Scientist: What surface does the binder cover on this DUF6306 domain-containing protein from an unclassified Sphingomonas?

Target: MSARDDLLASLNELLEAERAGARVALDALKDAVSTKAEHLLRDVRADESRWCAMLSHHIARLGGQPSRQTGAFHGKAMAIADPIARLAFLNRGQAWVVRRLEALMPGVADDDALRGDLQAMWDSHRVNIGRTEDFLTTLKQPADQSK

Starting minibinder: MKKTLEEIVKEFKEEQEDNEGIEIAWRISFILKSTDDNEKKIKILEKLKKNNPEYAKIIDKVIKKLK

The predicted pose of the binder on its target:
Amino acid sequence: MSARDDLLASLNELLEAERAGARVALDALKDAVSTKAEHLLRDVRADESRWCAMLSHHIARLGGQPSRQTGAFHGKAMAIADPIARLAFLNRGQAWVVRRLEALMPGVADDDALRGDLQAMWDSHRVNIGRTEDFLTTLKQPADQSK
Amino acid sequence: MKKTLEEIVKEFKEEQEDNEGIEIAWRISFILKSTDDNEKKIKILEKLKKNNPEYAKIIDKVIKKLK
Repeated sequence: MSARDDLLASLNELLEAERAGARVALDALKDAVSTKAEHLLRDVRADESRWCAMLSHHIARLGGQPSRQTGAFHGKAMAIADPIARLAFLNRGQAWVVRRLEALMPGVADDDALRGDLQAMWDSHRVNIGRTEDFLTTLKQPADQSK
Repeated sequence: MKKTLEEIVKEFKEEQEDNEGIEIAWRISFILKSTDDNEKKIKILEKLKKNNPEYAKIIDKVIKKLK
């Protein structure tokens, strides 16, 4: 298989994962535990939908067909009834995307537009992972939130 | 005060209740930022419309503004 076909497959894998994550964030709004959790979920949903569009744009530009599928992560996440455990699971999914981006980046050095967009995607996920971890840590120490 | 293309796409995005609509709004934004050549933007937008006919109304509105 060509390097372009391998790249397109990797981008579609990421696209399906991002679509699943955005859908989890949307669906989780229905049982968000607080206004802070709601804001995190809305931001994750918006960001991951942005990256779905970015991935679809480049897949099409490179002559591929953007997947219309949602990755299996969505079903796994929504099987978790506890919203806090589900949020932690969503965050582990975001960490998986970070690792996949790190594996992909060396192979796209000659495509400045794609490389820049993948870097922005990586940066965005790192921010959201940290915000979610901080929120989950806050839930373990509720006495500090009673000011 | 007239709406810019960015404002038109932002308003459409804010009206979307599902993720598919939000994805389309971002696709339009990426297309608008991808080049300074309006003819290239229009070609890509026409292809987006062909593949997403349920969003033809917003895509046609953007195309008209580029012409």

Colleague: A mostly helical patch, where the target's A22, L26, C52, A53 and M54 lie among polar residues, including R19, R45, R50 and R68. The binder meets it mainly with its second helix. All structures and binding outcomes here are predictions, with no affinity measurements behind them.

Scientist: Take N19Y. In helix 2, the binder's N19 hydrogen-bonds to the target's R45 and A22 backbone, and rests against A22 and L26. What does tyrosine do?

Colleague: It is predicted to impair binding severely. No reliable pose emerges, perhaps because the large ring cannot reproduce the small amide's hydrogen bonds.

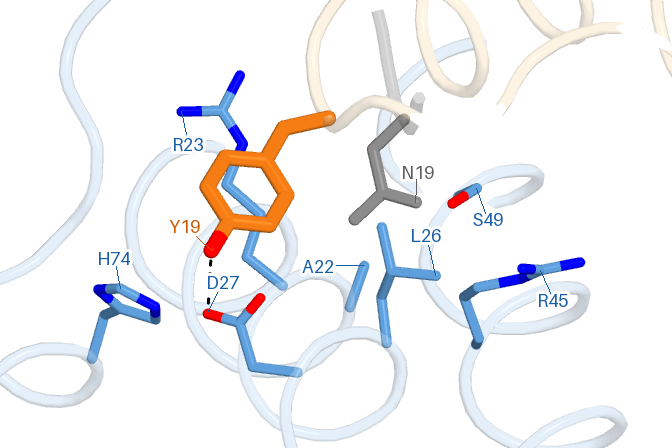
N19Y near the target's A22, L26 and R45, with the old side chain gray, the new one orange and target residues blue. Only one of the repeated predictions is pictured each time, with dashes for its possible hydrogen bonds; the text counts only contacts that most of the models share.

Scientist: Next door, the binder's E20 forms a salt bridge with the target's R68. What about E20V?

Colleague: That variant scores below the starting design. Valine makes no lasting target contact, so losing the charge pair is the likely cost.

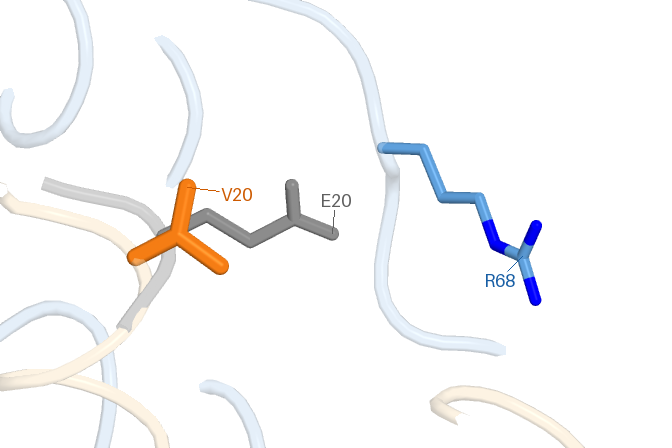
E20V with the target's R68.

Scientist: And R27W, further along helix 2, where arginine lies against the target's A53 and S56?

Colleague: It is a better predicted binder and becomes the best design so far. Tryptophan covers the target's S56, H57 and P66, although the binder's N19 loses touch with L26, and its W26 with A53. A broad ring probably buries this patch better, and it removes a positive charge facing an arginine-rich surface.

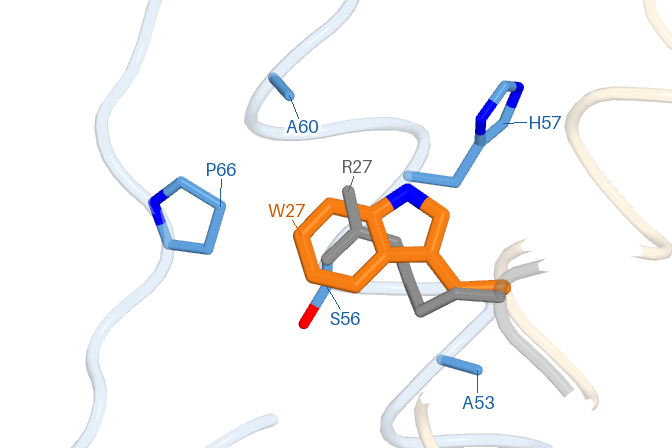
R27W near the target's A53, S56, H57 and P66.

Scientist: With W27 in place, what about N19D? The asparagine still bonds to the target's A22 backbone and R45.

Colleague: Binding is far less likely, by the model, which cannot place the binder with confidence. Aspartate has nearly the same shape but lacks the amide NH2, which may be what the backbone bond needs.

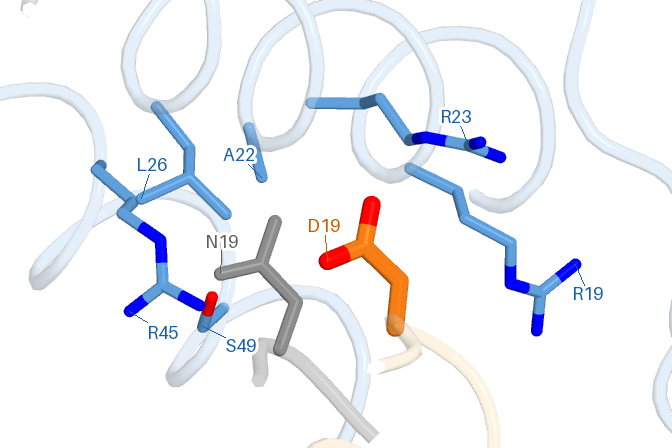
N19D near the target's A22 and R45.

Scientist: Consider E23Y with N51D. The binder's E23, in helix 2, pairs with the target's R19 and touches C52. Its N51, in helix 3, makes a backbone hydrogen bond to the target's R68.

Colleague: The pair scores far below the best design so far. Tyrosine lies against the target's C52, A53 and S56 and hydrogen-bonds to S56, while D51 only grazes R68. The lost R19 salt bridge is a suspect, but either change could contribute.

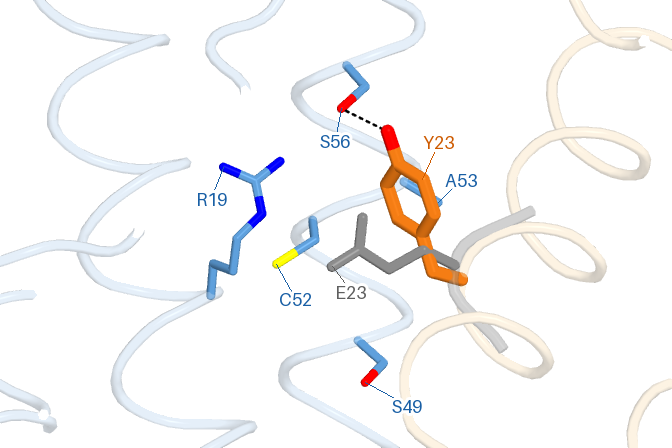
E23Y near the target's R19, C52, A53 and S56.

Scientist: What if E23V alone replaces that glutamate, with its R19 and C52 contacts?

Colleague: It is predicted to be very damaging. Valine sits against the target's S49, C52 and A53, but nonpolar contact apparently cannot make up for the salt bridge.

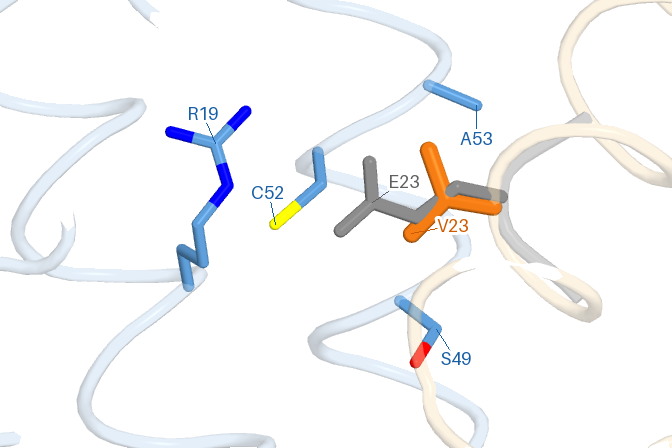
E23V near the target's R19, S49, C52 and A53.

Scientist: How about W26D with N51E? The binder's W26 leans on the target's R50, and N51 has its backbone bond to R68.

Colleague: This is a much poorer predicted binder. D26 hydrogen-bonds to the target's S49, and E51 keeps the backbone bond. The binder's N19 regains L26, but its I22 leaves S49 and its F30 leaves A53. Removing the large ring may loosen the helix's fit, though the two changes are not separated.

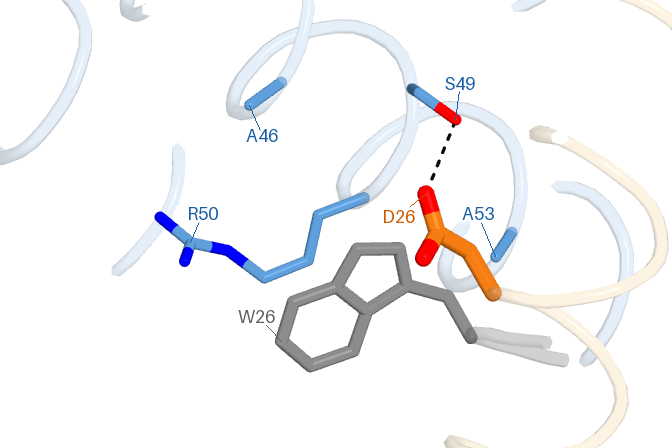
W26D near the target's S49, R50 and A53.

Scientist: Does E23N, a polar replacement for the glutamate that pairs with the target's R19, behave differently?

Colleague: It too scores far below the best design so far. Asparagine touches only the target's A53, and seems to lack both the charge and the reach for R19.

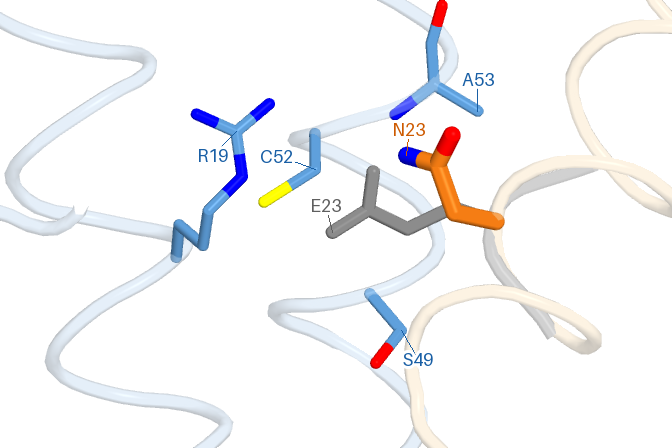
E23N near the target's R19, C52 and A53.

Scientist: The binder's F30, in helix 2, rests on the target's A53, M54 and H57. What happens with F30R?

Colleague: Predicted binding suffers badly. Arginine keeps M54 and H57 and forms a salt bridge with the target's D117, while the binder's N19 regains L26. This largely nonpolar spot probably suits a phenyl ring better than a flexible, charged chain.

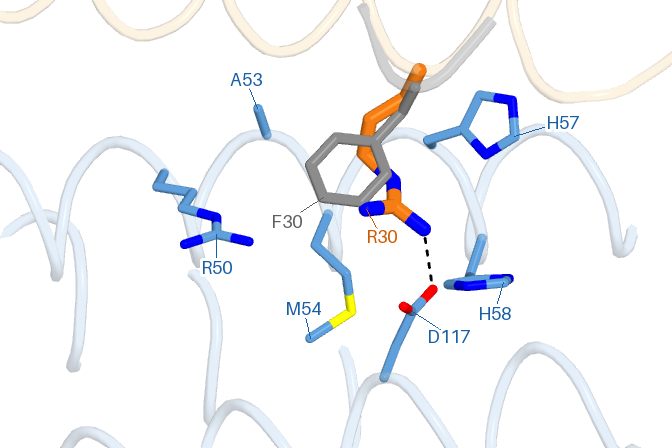
F30R near the target's A53, M54, H57 and D117.

Scientist: E23D keeps the charge that the binder's glutamate offers the target's R19. How does it fare?

Colleague: It is far less likely to bind, by the model, and no dependable pose is found. Aspartate is one carbon shorter, which suggests that reach matters as well as charge.

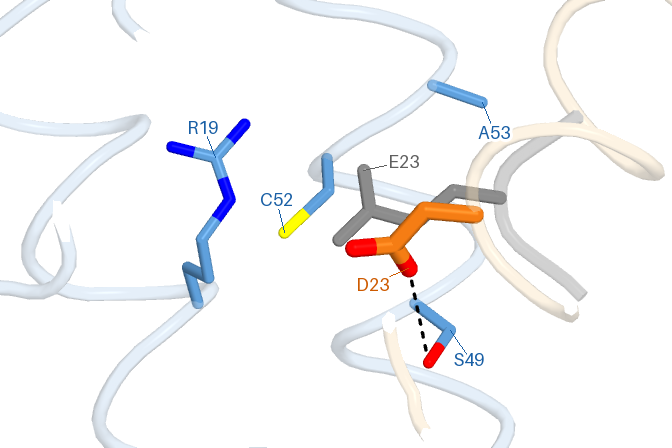
E23D near the target's R19 and C52.

Scientist: What about D18T with S34D? The binder's D18, in a loop, just brushes the target's R45, and its S34, in helix 2, hardly touches H57.

Colleague: Together they are predicted to improve binding, and both carry forward. T18 still only brushes R45. D34 lies against the target's H57 and hydrogen-bonds to it, despite the like charge of D117 nearby, and the binder's E23 gains a hydrogen bond to S56. Those bonds may explain the gain, but neither change can be credited alone.

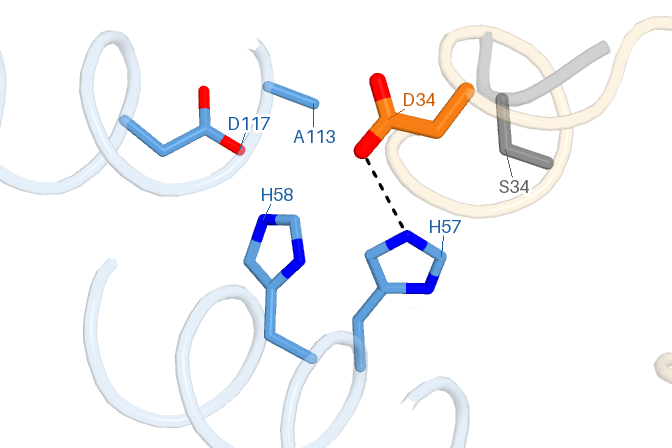
S34D near the target's H57 and D117.

Scientist: From there, take F30W with D34E. The binder's F30 covers the target's A53, M54 and H57, and D34 has its bond to H57.

Colleague: The variant scores far below the best design so far. W30 touches the target's W51, M54 and H57 but not A53. E34 keeps the H57 bond without the close approach to D117, and the binder's N52 gains a hydrogen bond to R68. The bigger ring may fit poorly, though the longer acid could share the blame.

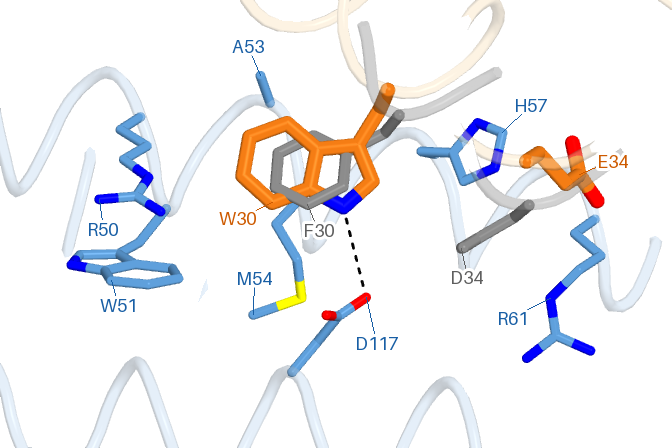
F30W and D34E near the target's W51, A53, M54, H57 and D117.

Scientist: And E23Q with K33L? The binder's E23 now contacts the target's R19, C52, A53 and S56, while K33, also in helix 2, forms a salt bridge with D117.

Colleague: They are predicted to be highly damaging, with no trustworthy pose. Glutamine keeps the length without the charge, and leucine cannot pair with an acid. Two salt bridges become impossible at once, so their separate costs are unknown.

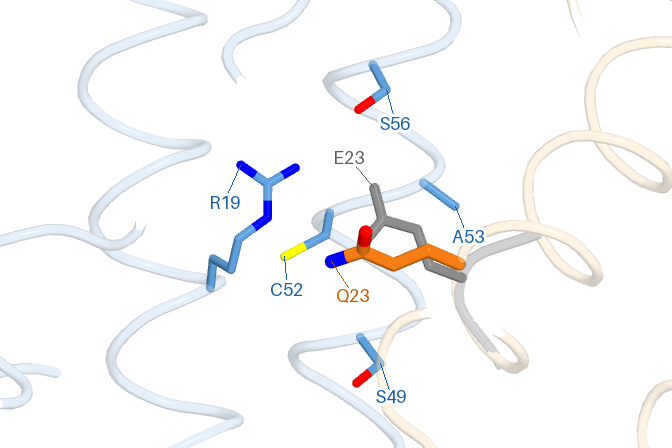
E23Q laid onto the earlier design's pose, near the target's R19, C52 and S56.

Scientist: What does N19D do now that T18 and D34 are present? The asparagine still bonds to the target's A22 backbone and R45.

Colleague: It again gives a much poorer predicted binder. This time aspartate forms a salt bridge with R45, but the A22 bond is gone. A carboxylate cannot donate a hydrogen bond to a backbone carbonyl, and the charge pair apparently does not compensate.

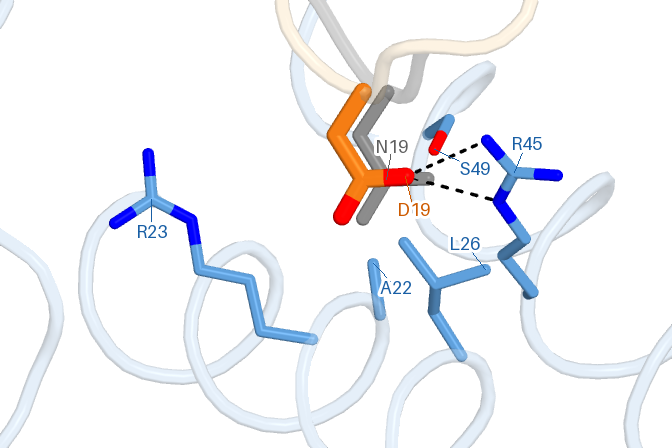
N19D near the target's A22, L26 and R45.

Scientist: The binder's K13, in helix 1, has no persistent contact with the target. What about K13L?

Colleague: It is predicted to be advantageous and joins the best design so far. Leucine makes no lasting target contact either, so the interface does not explain this. It might stabilize the binder's fold or help by reducing positive charge.

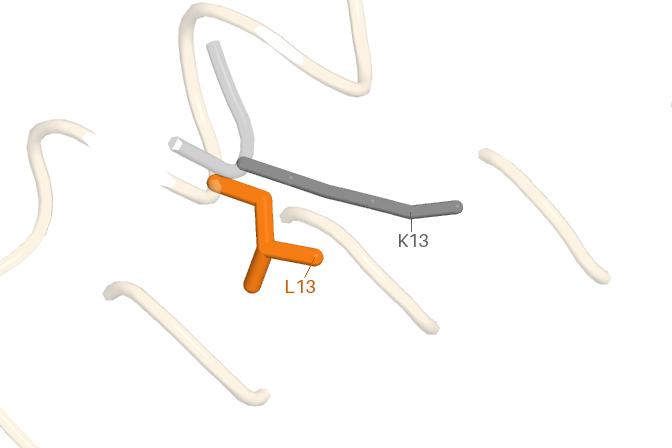
K13L, with no target residue close enough to be drawn.

Scientist: With L13 included, how does N19D fare, replacing the same bonds to the target's A22 and R45?

Colleague: It scores far below the best design so far. Aspartate again pairs with R45 and loses A22, so the preference for the amide seems to hold across these backgrounds.

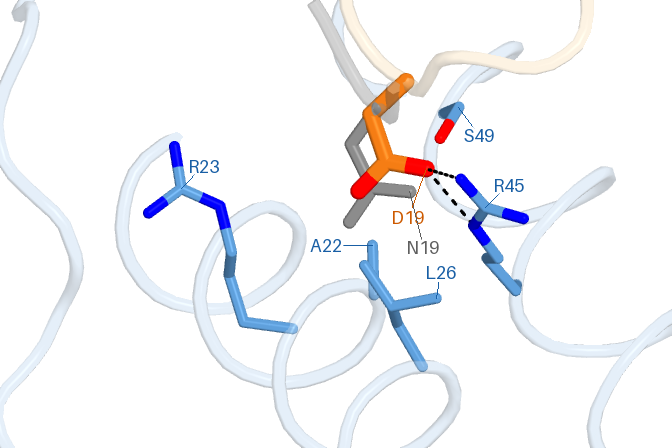
N19D beside the target's A22 and R45.

Scientist: Histidine can both donate and accept hydrogen bonds. What does N19H do to the asparagine's links with the target's A22 and R45?

Colleague: The change is predicted to impair binding sharply. Both links go, and histidine instead hydrogen-bonds to the target's S49 and lies against S49 and C52. The binder's E20 gains a salt bridge with the target's R23. Asparagine's precise geometry probably matters, beyond its ability to donate.

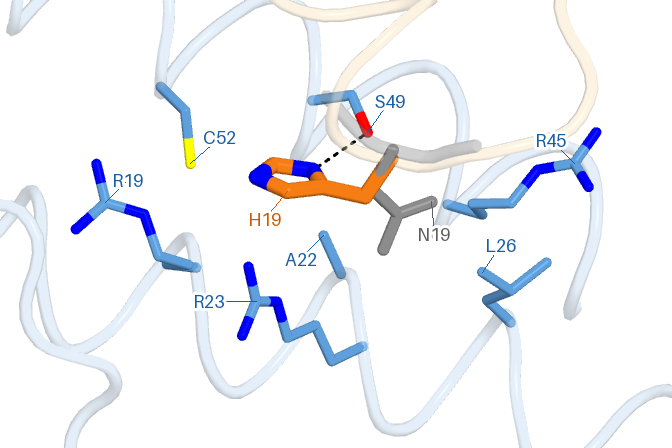
N19H near the target's A22, R45, S49 and C52.

Scientist: The binder's W27 covers the target's S56, H57 and P66. What about W27K?

Colleague: Binding becomes much less likely, by the model. Lysine touches only the target's A53, and the binder's E23 loses its bond to S56. As with the original arginine, a slender positive chain seems to suit this patch less than a broad ring.

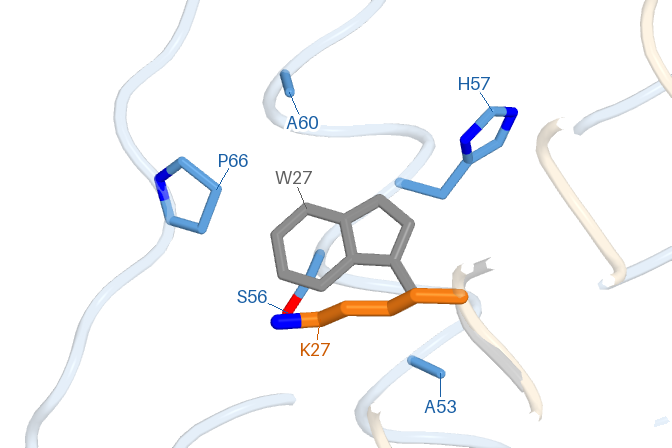
W27K near the target's A53, S56, H57 and P66.

Scientist: And F30R in this background, where the binder's F30 touches the target's D117 as well as A53, M54 and H57?

Colleague: It is a poorer predicted binder, though by less than before. Arginine trades that packing for a salt bridge with D117, and the binder's K33 loses its own bridge there. The binder's N52 gains a hydrogen bond to the target's R68. Arginine seems to take over an existing charge pair while giving up the ring's fit.

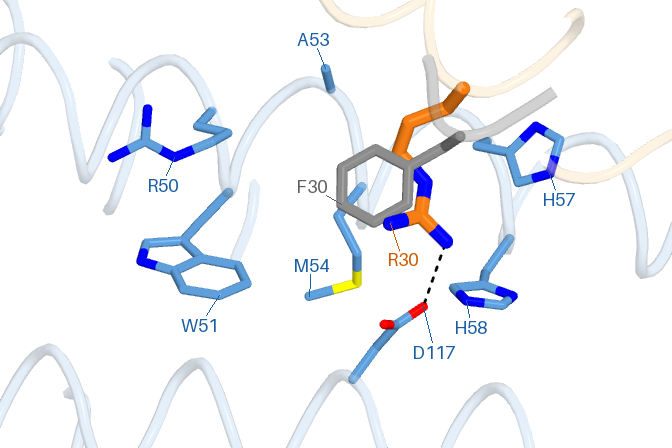
F30R beside the target's A53, M54, H57 and D117.

Scientist: Which design comes out best overall?

Colleague: The one carrying K13L, D18T, R27W and S34D. It scores far above the start, with a confidently predicted interface.

Final design: MKKTLEEIVKEFLEEQETNEGIEIAWWISFILKDTDDNEKKIKILEKLKKNNPEYAKIIDKVIKKLK

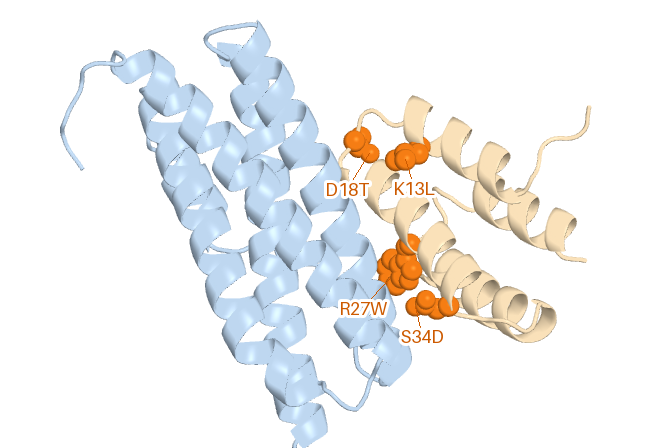
The final complex, with the target pale blue, the binder pale orange and side chains that differ from the start as orange spheres.

Scientist: So what does this target want from a binder?

Colleague: The predictions favor one helix that combines precise polar contacts with aromatic packing. On the binder, position 19 suits asparagine, bonding to the target's A22 backbone and R45. Position 23 suits glutamate, with the charge and length to reach the target's R19. Tryptophan at 27 covers the target's S56, H57 and P66, and phenylalanine at 30 covers A53, M54 and H57.

The evidence is less direct for the binder's W26 against R50, K33 paired with D117, and D34 bonded to H57, since each changes only alongside another residue. Glutamate is favored over valine at 20, although its R68 bridge is absent from the final interface, and leucine over lysine at 13, away from the target.

The predictions argue against even conservative swaps at binder positions 19 and 23, against the positive side chains tried at 27 and 30, and against gaining a salt bridge at the expense of a well-fitted ring or a backbone hydrogen bond.